Fitting a minibinder to an antitoxin's exposed hydrophobic surface

This site on an antitoxin from Pseudomonadota poses a problem of mixed chemistry. Leucines and methionines line its helices, valines sit on its strands, and glutamates lie among them. A binder has to cover the oily surface without stranding those charges away from water.

The target sequence is: MDVVNYSDARQKLKEMMDRVVADMTQIVITRQKADAVVMMSLAEWNSILETLHLLSSPTNAERLISAMAELEAGEGVEHELMDDDELVGA

The starting binder, 68 residues long, is: SESPFEQVERFVDENPGISADDLVARVEKAGGERINKEREMFRQFHELGVISDRQFKTILILLLALAQ

Predicted structure:
């Protein structure tokens, strides 16, 4: 991933925009005394938003709940002998 | 009420023991090419300090849900 400071970004803005569009990649722009920013194409940003929007459907909301439940169960299972079947490696 | 993003952020706050490394491994295993491309992008953002630990874990859980 390309990292560019503010001074260079200001000088190369068009080149950077053409690159993120052509390659579907991102550029991180760093600044002194400020948070870094990310440059990406609008098309790539919209694709990411469409991916995240899928979680609004009831089916995908259930997938989210199941994923969180599975993660929480894994955290609480470090000692569990997993019903005897799992322990014997079935 | 609460968006999926906000739900997961609260879950991350309530479960500090869930590591980003474990989440990365789970997404790698479950995800296809598209999901893993997005995972790697956000991993690099996190490594560079562009997103916080909390944001990174939140995104990984969302990707994991879509991979399943």
């Amino acid at each position: 991933m390309d990292v560019v400071n503010y001074s260079d970004a200001r000088q190369k803005l068009k080149e950077m925009m053409d690159r993120v569009v052509a390659d579907m990649t991102q550029i991180v722009i760093t600044r002194q005394k400020a948070d870094a920013v990310v440059m990406m194409s609008l098309a790539e940003w919209n694709s990411i938003l469409e991916t995240l929007h899928l979680l609004s459907s009831p089916t995908n909301a259930e997938r989210l709940i199941s994923a969180m439940a599975e993660l929480e169960a894994g955290e609480g299972v470090e000692h569990e002998l997993m019903d005897d079947d799992e322990l014997v490696g079935a | 009420s609460e968006s999926p993003f906000e739900q997961v952020e609260r879950f991350v706050d309530e479960n500090p023991g869930i590591s980003a490394d474990d989440l990365v491994a789970r997404v790698e295993k479950a995800g296809g090419e598209r999901i893993n491309k997005e995972r790697e992008m956000f991993r690099q953002f996190h490594e560079l300090g562009v997103i916080s630990d909390r944001q990174f874990k939140t995104i990984l859980i969302l990707l994991l849900a879509l991979a399943q």

All structures and binding outcomes here are computed, not measured. Each mutant is made from the baseline, the best design so far, and compared with it.

The model says V8A/E38M greatly strengthens the interface. In binder helix 3, Glu38 hydrogen-bonds to target Thr51, whereas Met38 rests against Ile48, Thr51 and Leu52, plausibly a better match for this oily patch. In helix 1, Ala8 gives up valine's contact with target Leu64. Neither edit is tested alone, and both enter the baseline.

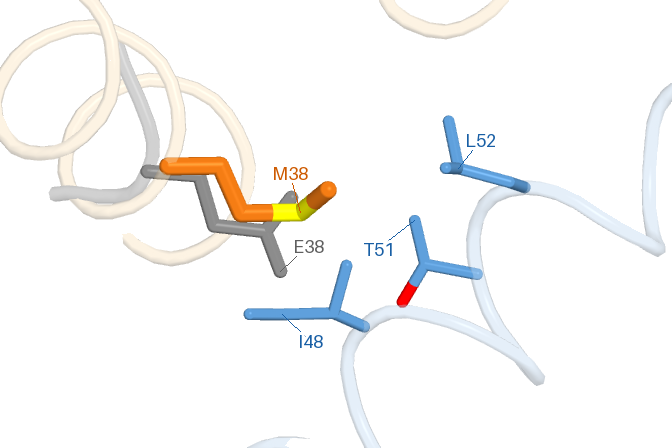
E38M, with the old side chain gray, the new one orange, and target Ile48, Thr51 and Leu52 blue. Here and below, any dashes link polar atoms that lie close in one sampled model; the description keeps to bonds found in a majority of the models.

As for F11L/N15F/S19N/F45N, the binder is predicted to end up binding far worse. The baseline's Phe11 covers target Met68, Leu71 and Glu72, while its Phe45 covers target Met1, Gln26 and Val38. Losing both rings may be the cost, but the mutant has no reliable placement to inspect.

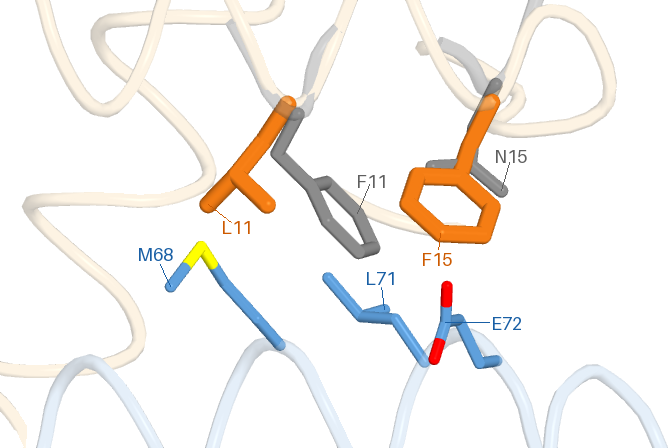
F11L and N15F laid onto the earlier pose, beside target Met68, Leu71 and Glu72.

I61K/L66M leaves a much weaker predicted binder, with no convincing docked arrangement. Both edits fall in helix 4, where Ile61 meets target Leu71 and Leu66 nestles among target Thr51, Leu52, Leu54 and Leu55. Burying lysine's charge is one possible penalty, and methionine's flexibility another.

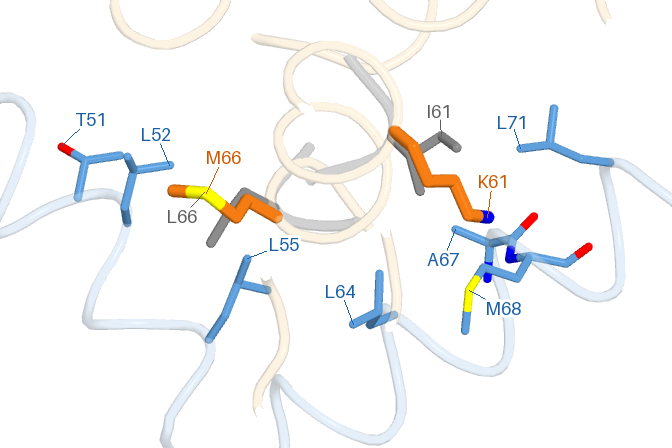
L66M and I61K laid onto the earlier pose, near target Leu52, Leu55 and Leu71.

Think of R26P/I35V/L48R/V50N as a large downgrade to modelled binding. The new contacts are uncertain, but polar groups replace binder Leu48 and Val50, which together cover the target's strand residues Val3, Val28 and Val38. Proline may also distort helix 2.

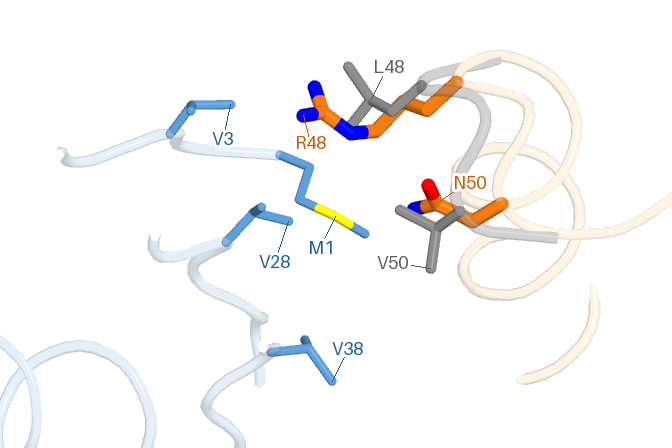
L48R and V50N with target Met1, Val3, Val28 and Val38.

L62Y/L64H/A65V/L66H is expected to strongly disfavor complex formation. These helix 4 positions normally face target leucines from Leu52 to Leu71. Bulkier or more polar replacements probably fit that surface poorly, though the model cannot settle on a complex.

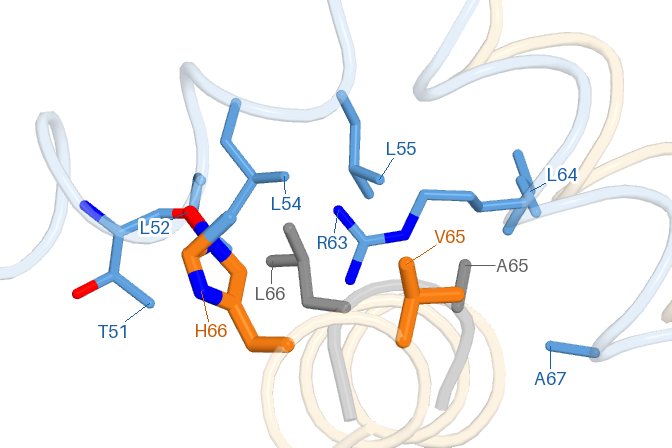
L66H and A65V with target Leu52, Leu55, Arg63 and Leu64.

R26L/M38I/V50M/L64I versus the baseline: far weaker, by prediction. Binder Ile38 misses target Leu52, binder Met50 loses target Val38, and the new Leu26 and Ile64 fall back from target Leu71. Every replacement is hydrophobic, which suggests that shape matters as well as greasiness.

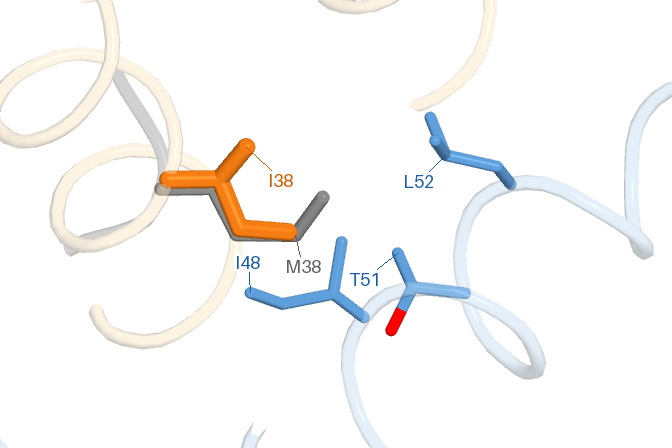
M38I with target Ile48, Thr51 and Leu52.

The model says N15H/L23I/V24E/L48H strengthens the interface. In a binder loop, His15 hydrogen-bonds to target Glu72, which asparagine only grazes. Binder Ile23 keeps target Leu71, Glu24 has no steady partner, and His48 retains target Val3 and Val28 while losing Met1. The unedited Arg26 shifts from target Leu71 to a salt bridge with Glu70. The new polar pairings may explain the gain, and all four edits carry forward.

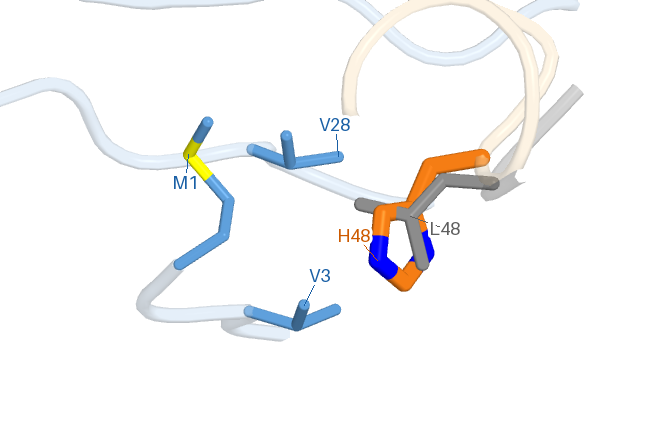
L48H with target Met1, Val3 and Val28.

As for I18R/R26S/Q44L/L63W, predicted binding ends up worse. Binder Arg18 gains a salt bridge to target Glu75 and Trp63 reaches target Leu52, but Ser26 gives up the bridge to target Glu70. Binder Met38 also leaves target Thr51 and Leu52, so the losses apparently outweigh the gains.

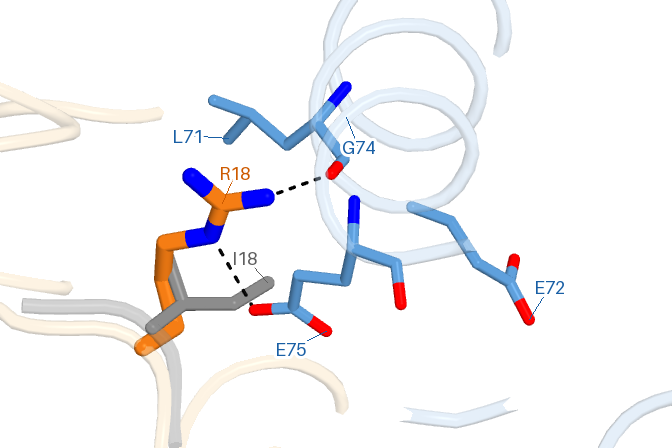
I18R with target Leu71, Glu72, Gly74 and Glu75.

Q7H/R26E/M38R/G49A leaves the binder much weaker in the model. Glu26 puts a negative charge beside target Glu70, likely turning attraction into repulsion. Arg38 pairs with target Glu44 but abandons Thr51 and Leu52, and binder Arg34 loses its hydrogen bonds to target Ser47.

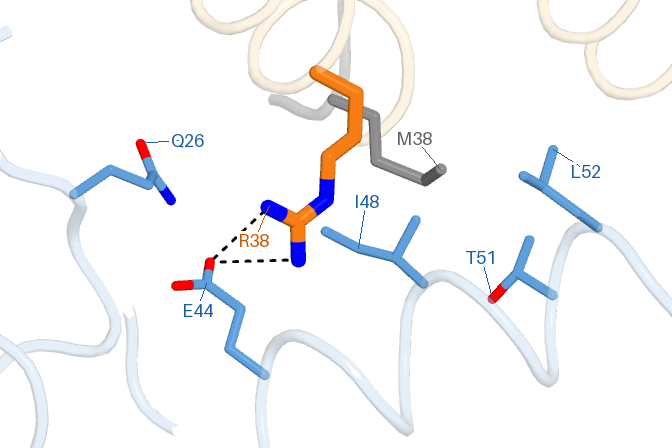
M38R with target Glu44, Ile48, Thr51 and Leu52.

Think of P4L/H15N/I23A/M41F as a steep predicted downgrade. It removes the histidine that bonds to target Glu72, shrinks a side chain touching target Leu71, and puts a rigid ring where methionine meets target Gln26 and Ile48. Without a dependable structure, the cause stays open.

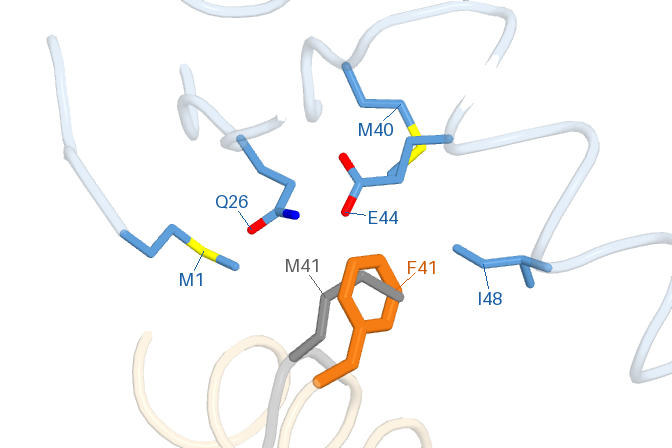
M41F with target Gln26, Met40, Glu44 and Ile48.

L63R/Q68M is computed to heavily disfavor complex formation. Binder position 63 makes little contact either way, while the terminal Met68 trades a hydrogen bond to target Glu70 for contact with Ser66 and Ala67. Some damage may be indirect, since binder Met38 slips off target Thr51 and Leu52.

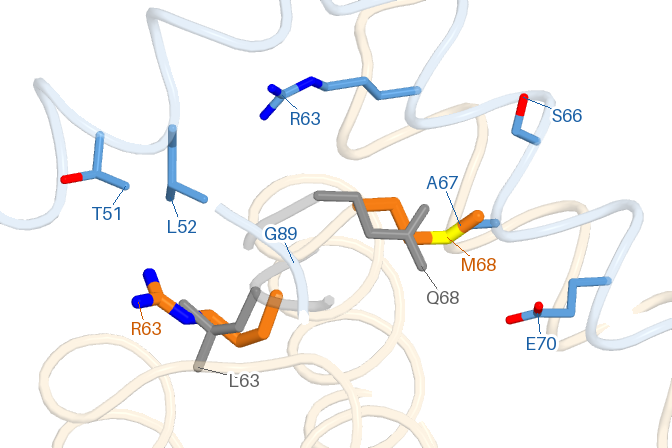
Q68M and L63R with target Thr51, Leu52, Ser66, Ala67 and Glu70.

Against the baseline, A8S/F11V/R26A/H48R is predicted to be far weaker. Binder Val11 keeps target Met68 but loses Leu71 and Glu72, and Ala26 cannot bridge to target Glu70. Arg48 preserves histidine's contacts with the target valines, so the shortened side chains are likelier suspects.

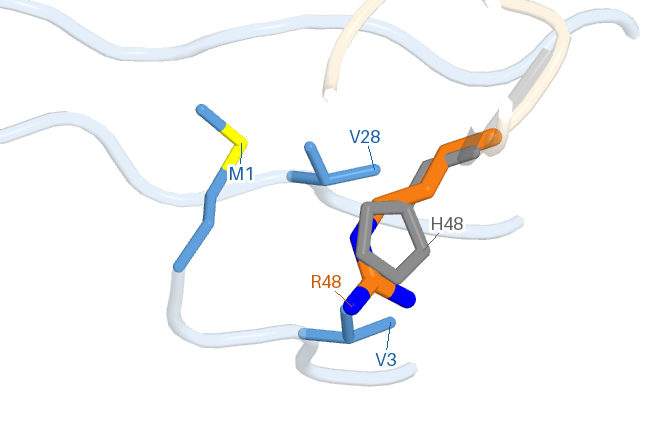
H48R with target Met1, Val3 and Val28.

The model says M41R/L66I greatly weakens the interface. In helix 3, Arg41 exchanges target Ile48 for a salt bridge with Glu44. Binder Ile66 and Met38 both lose target Leu52, and Arg34 releases target Ser47. The new charge pair seems poor compensation.

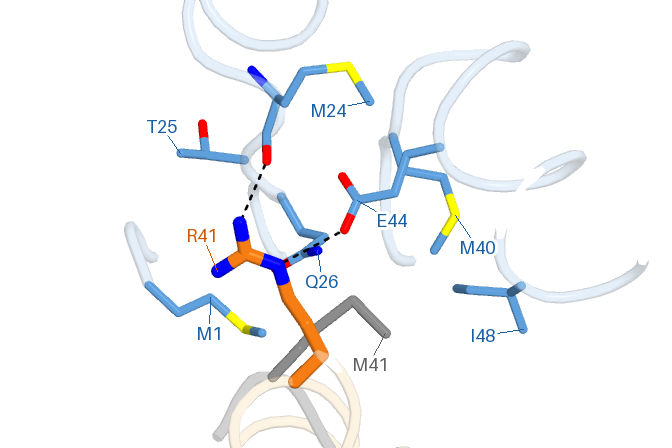
M41R with target Gln26, Glu44 and Ile48.

As for F11V/R34E, modelled binding ends up far worse. Valine again reaches only Met68 of phenylalanine's target partners. In helix 3, Glu34 still hydrogen-bonds to target Thr51 but loses Ser47, perhaps because glutamate is shorter than arginine and cannot donate to a backbone carbonyl.

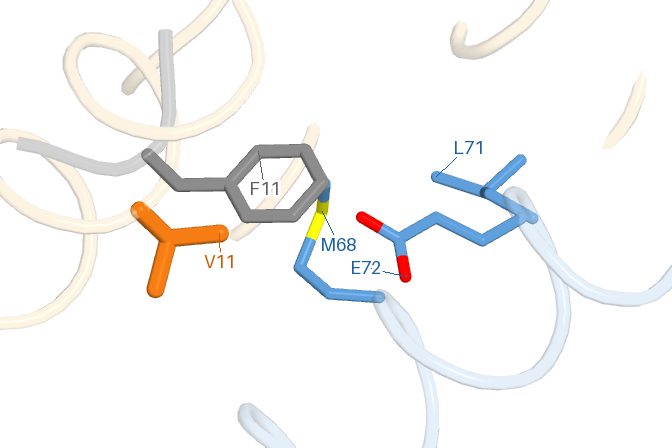
F11V with target Met68, Leu71 and Glu72.

R10K/I18F/R34K/V50P leaves a far weaker predicted binder, whose position on the target is unresolved. Lys34 keeps the charge but lacks the forked head with which arginine can span target Ser47 and Thr51. Pro50 may also reshape the binder loop over target Val28 and Val38.

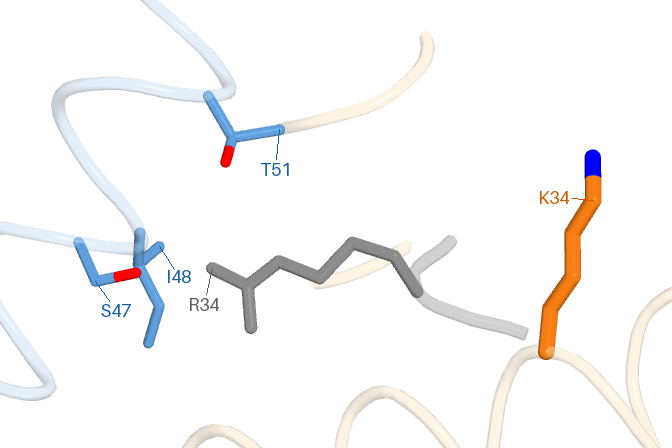
R34K laid onto the earlier pose, beside target Ser47, Ile48 and Thr51.

Think of H15Y/I18Y/I23W/V50F as a major downgrade to computed binding. Binder Tyr15 keeps the hydrogen bond to target Glu72, and Trp23 adds one to target Glu75. However, Phe50 loses target Val38, Ile61 loses target Leu71, and binder Asp22 approaches the like-charged Glu75. The larger rings may push the partners out of register.

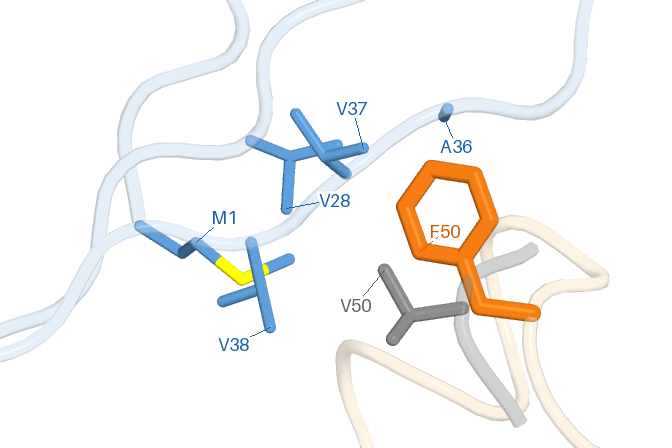
V50F with target Met1, Val28 and Val38.

I18M/Q44V/F45L/A65E is predicted to sharply disfavor complex formation, and no trustworthy arrangement emerges. The baseline's small Ala65 fits against target Leu55, Arg63 and Leu64, where glutamate may be crowded and partly buried. Leu45 also removes the ring covering target Val38 and Met40.

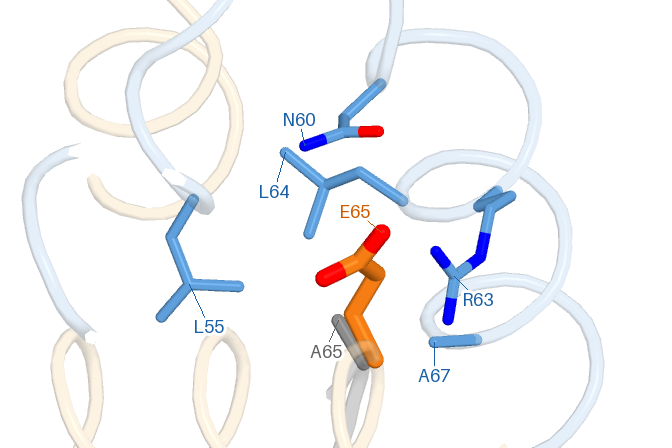
A65E with target Leu55, Arg63 and Leu64.

M38V/Q68Y versus the baseline: far weaker in the model. Binder Tyr68 keeps the hydrogen bond to target Glu70 and adds contact with Ser66 and Ala67. Binder Val38, however, has no steady partner, and Arg34 loses target Ser47. Valine's short reach is the more plausible problem, though it is not isolated.

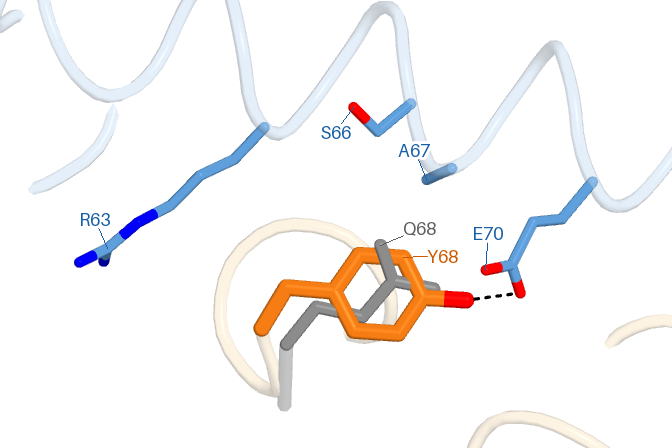
Q68Y with target Arg63, Ser66, Ala67 and Glu70.

The best design carries V8A/N15H/L23I/V24E/E38M/L48H. It has a confidently modelled interface and is predicted to bind far better than the start.

Its sequence is: SESPFEQAERFVDEHPGISADDIEARVEKAGGERINKMREMFRQFHEHGVISDRQFKTILILLLALAQ

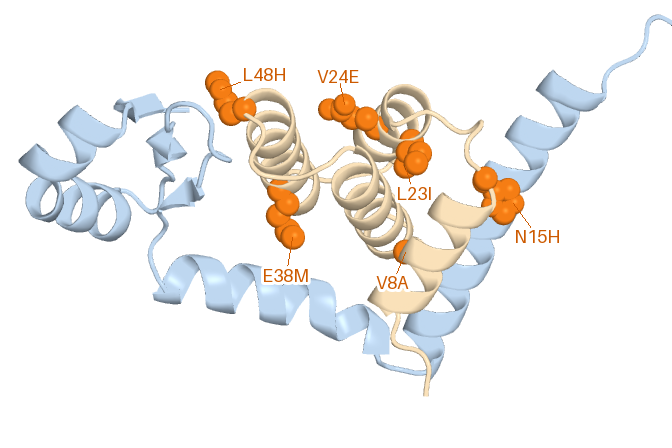
The final complex, with the target pale blue, the binder pale orange and side chains that differ from the start as orange spheres.

Because every mutant combines edits, the preferences of single positions are inferences. Along the target's helices, the predictions favor a fitted hydrophobic face on the binder: a long, unbranched Met38 over target Thr51 and Leu52, Met41 on target Ile48, and an aromatic Phe11 reaching target Leu71. Binder Ile61, Leu62, Leu64, a small Ala65 and Leu66 complete that face. Over the target's strands, they favor the binder's Phe45 ring and compact Val50, with room for histidine at 48.

Around this core, the predictions favor well-placed polar partners: binder Arg34 for target Ser47 and Thr51, His15 for target Glu72, and Arg26 and Gln68 for target Glu70. They argue against shortening or branching binder residue 38, putting charges into the hydrophobic face, crowding the edges with large rings, and gaining a salt bridge at the expense of existing packing.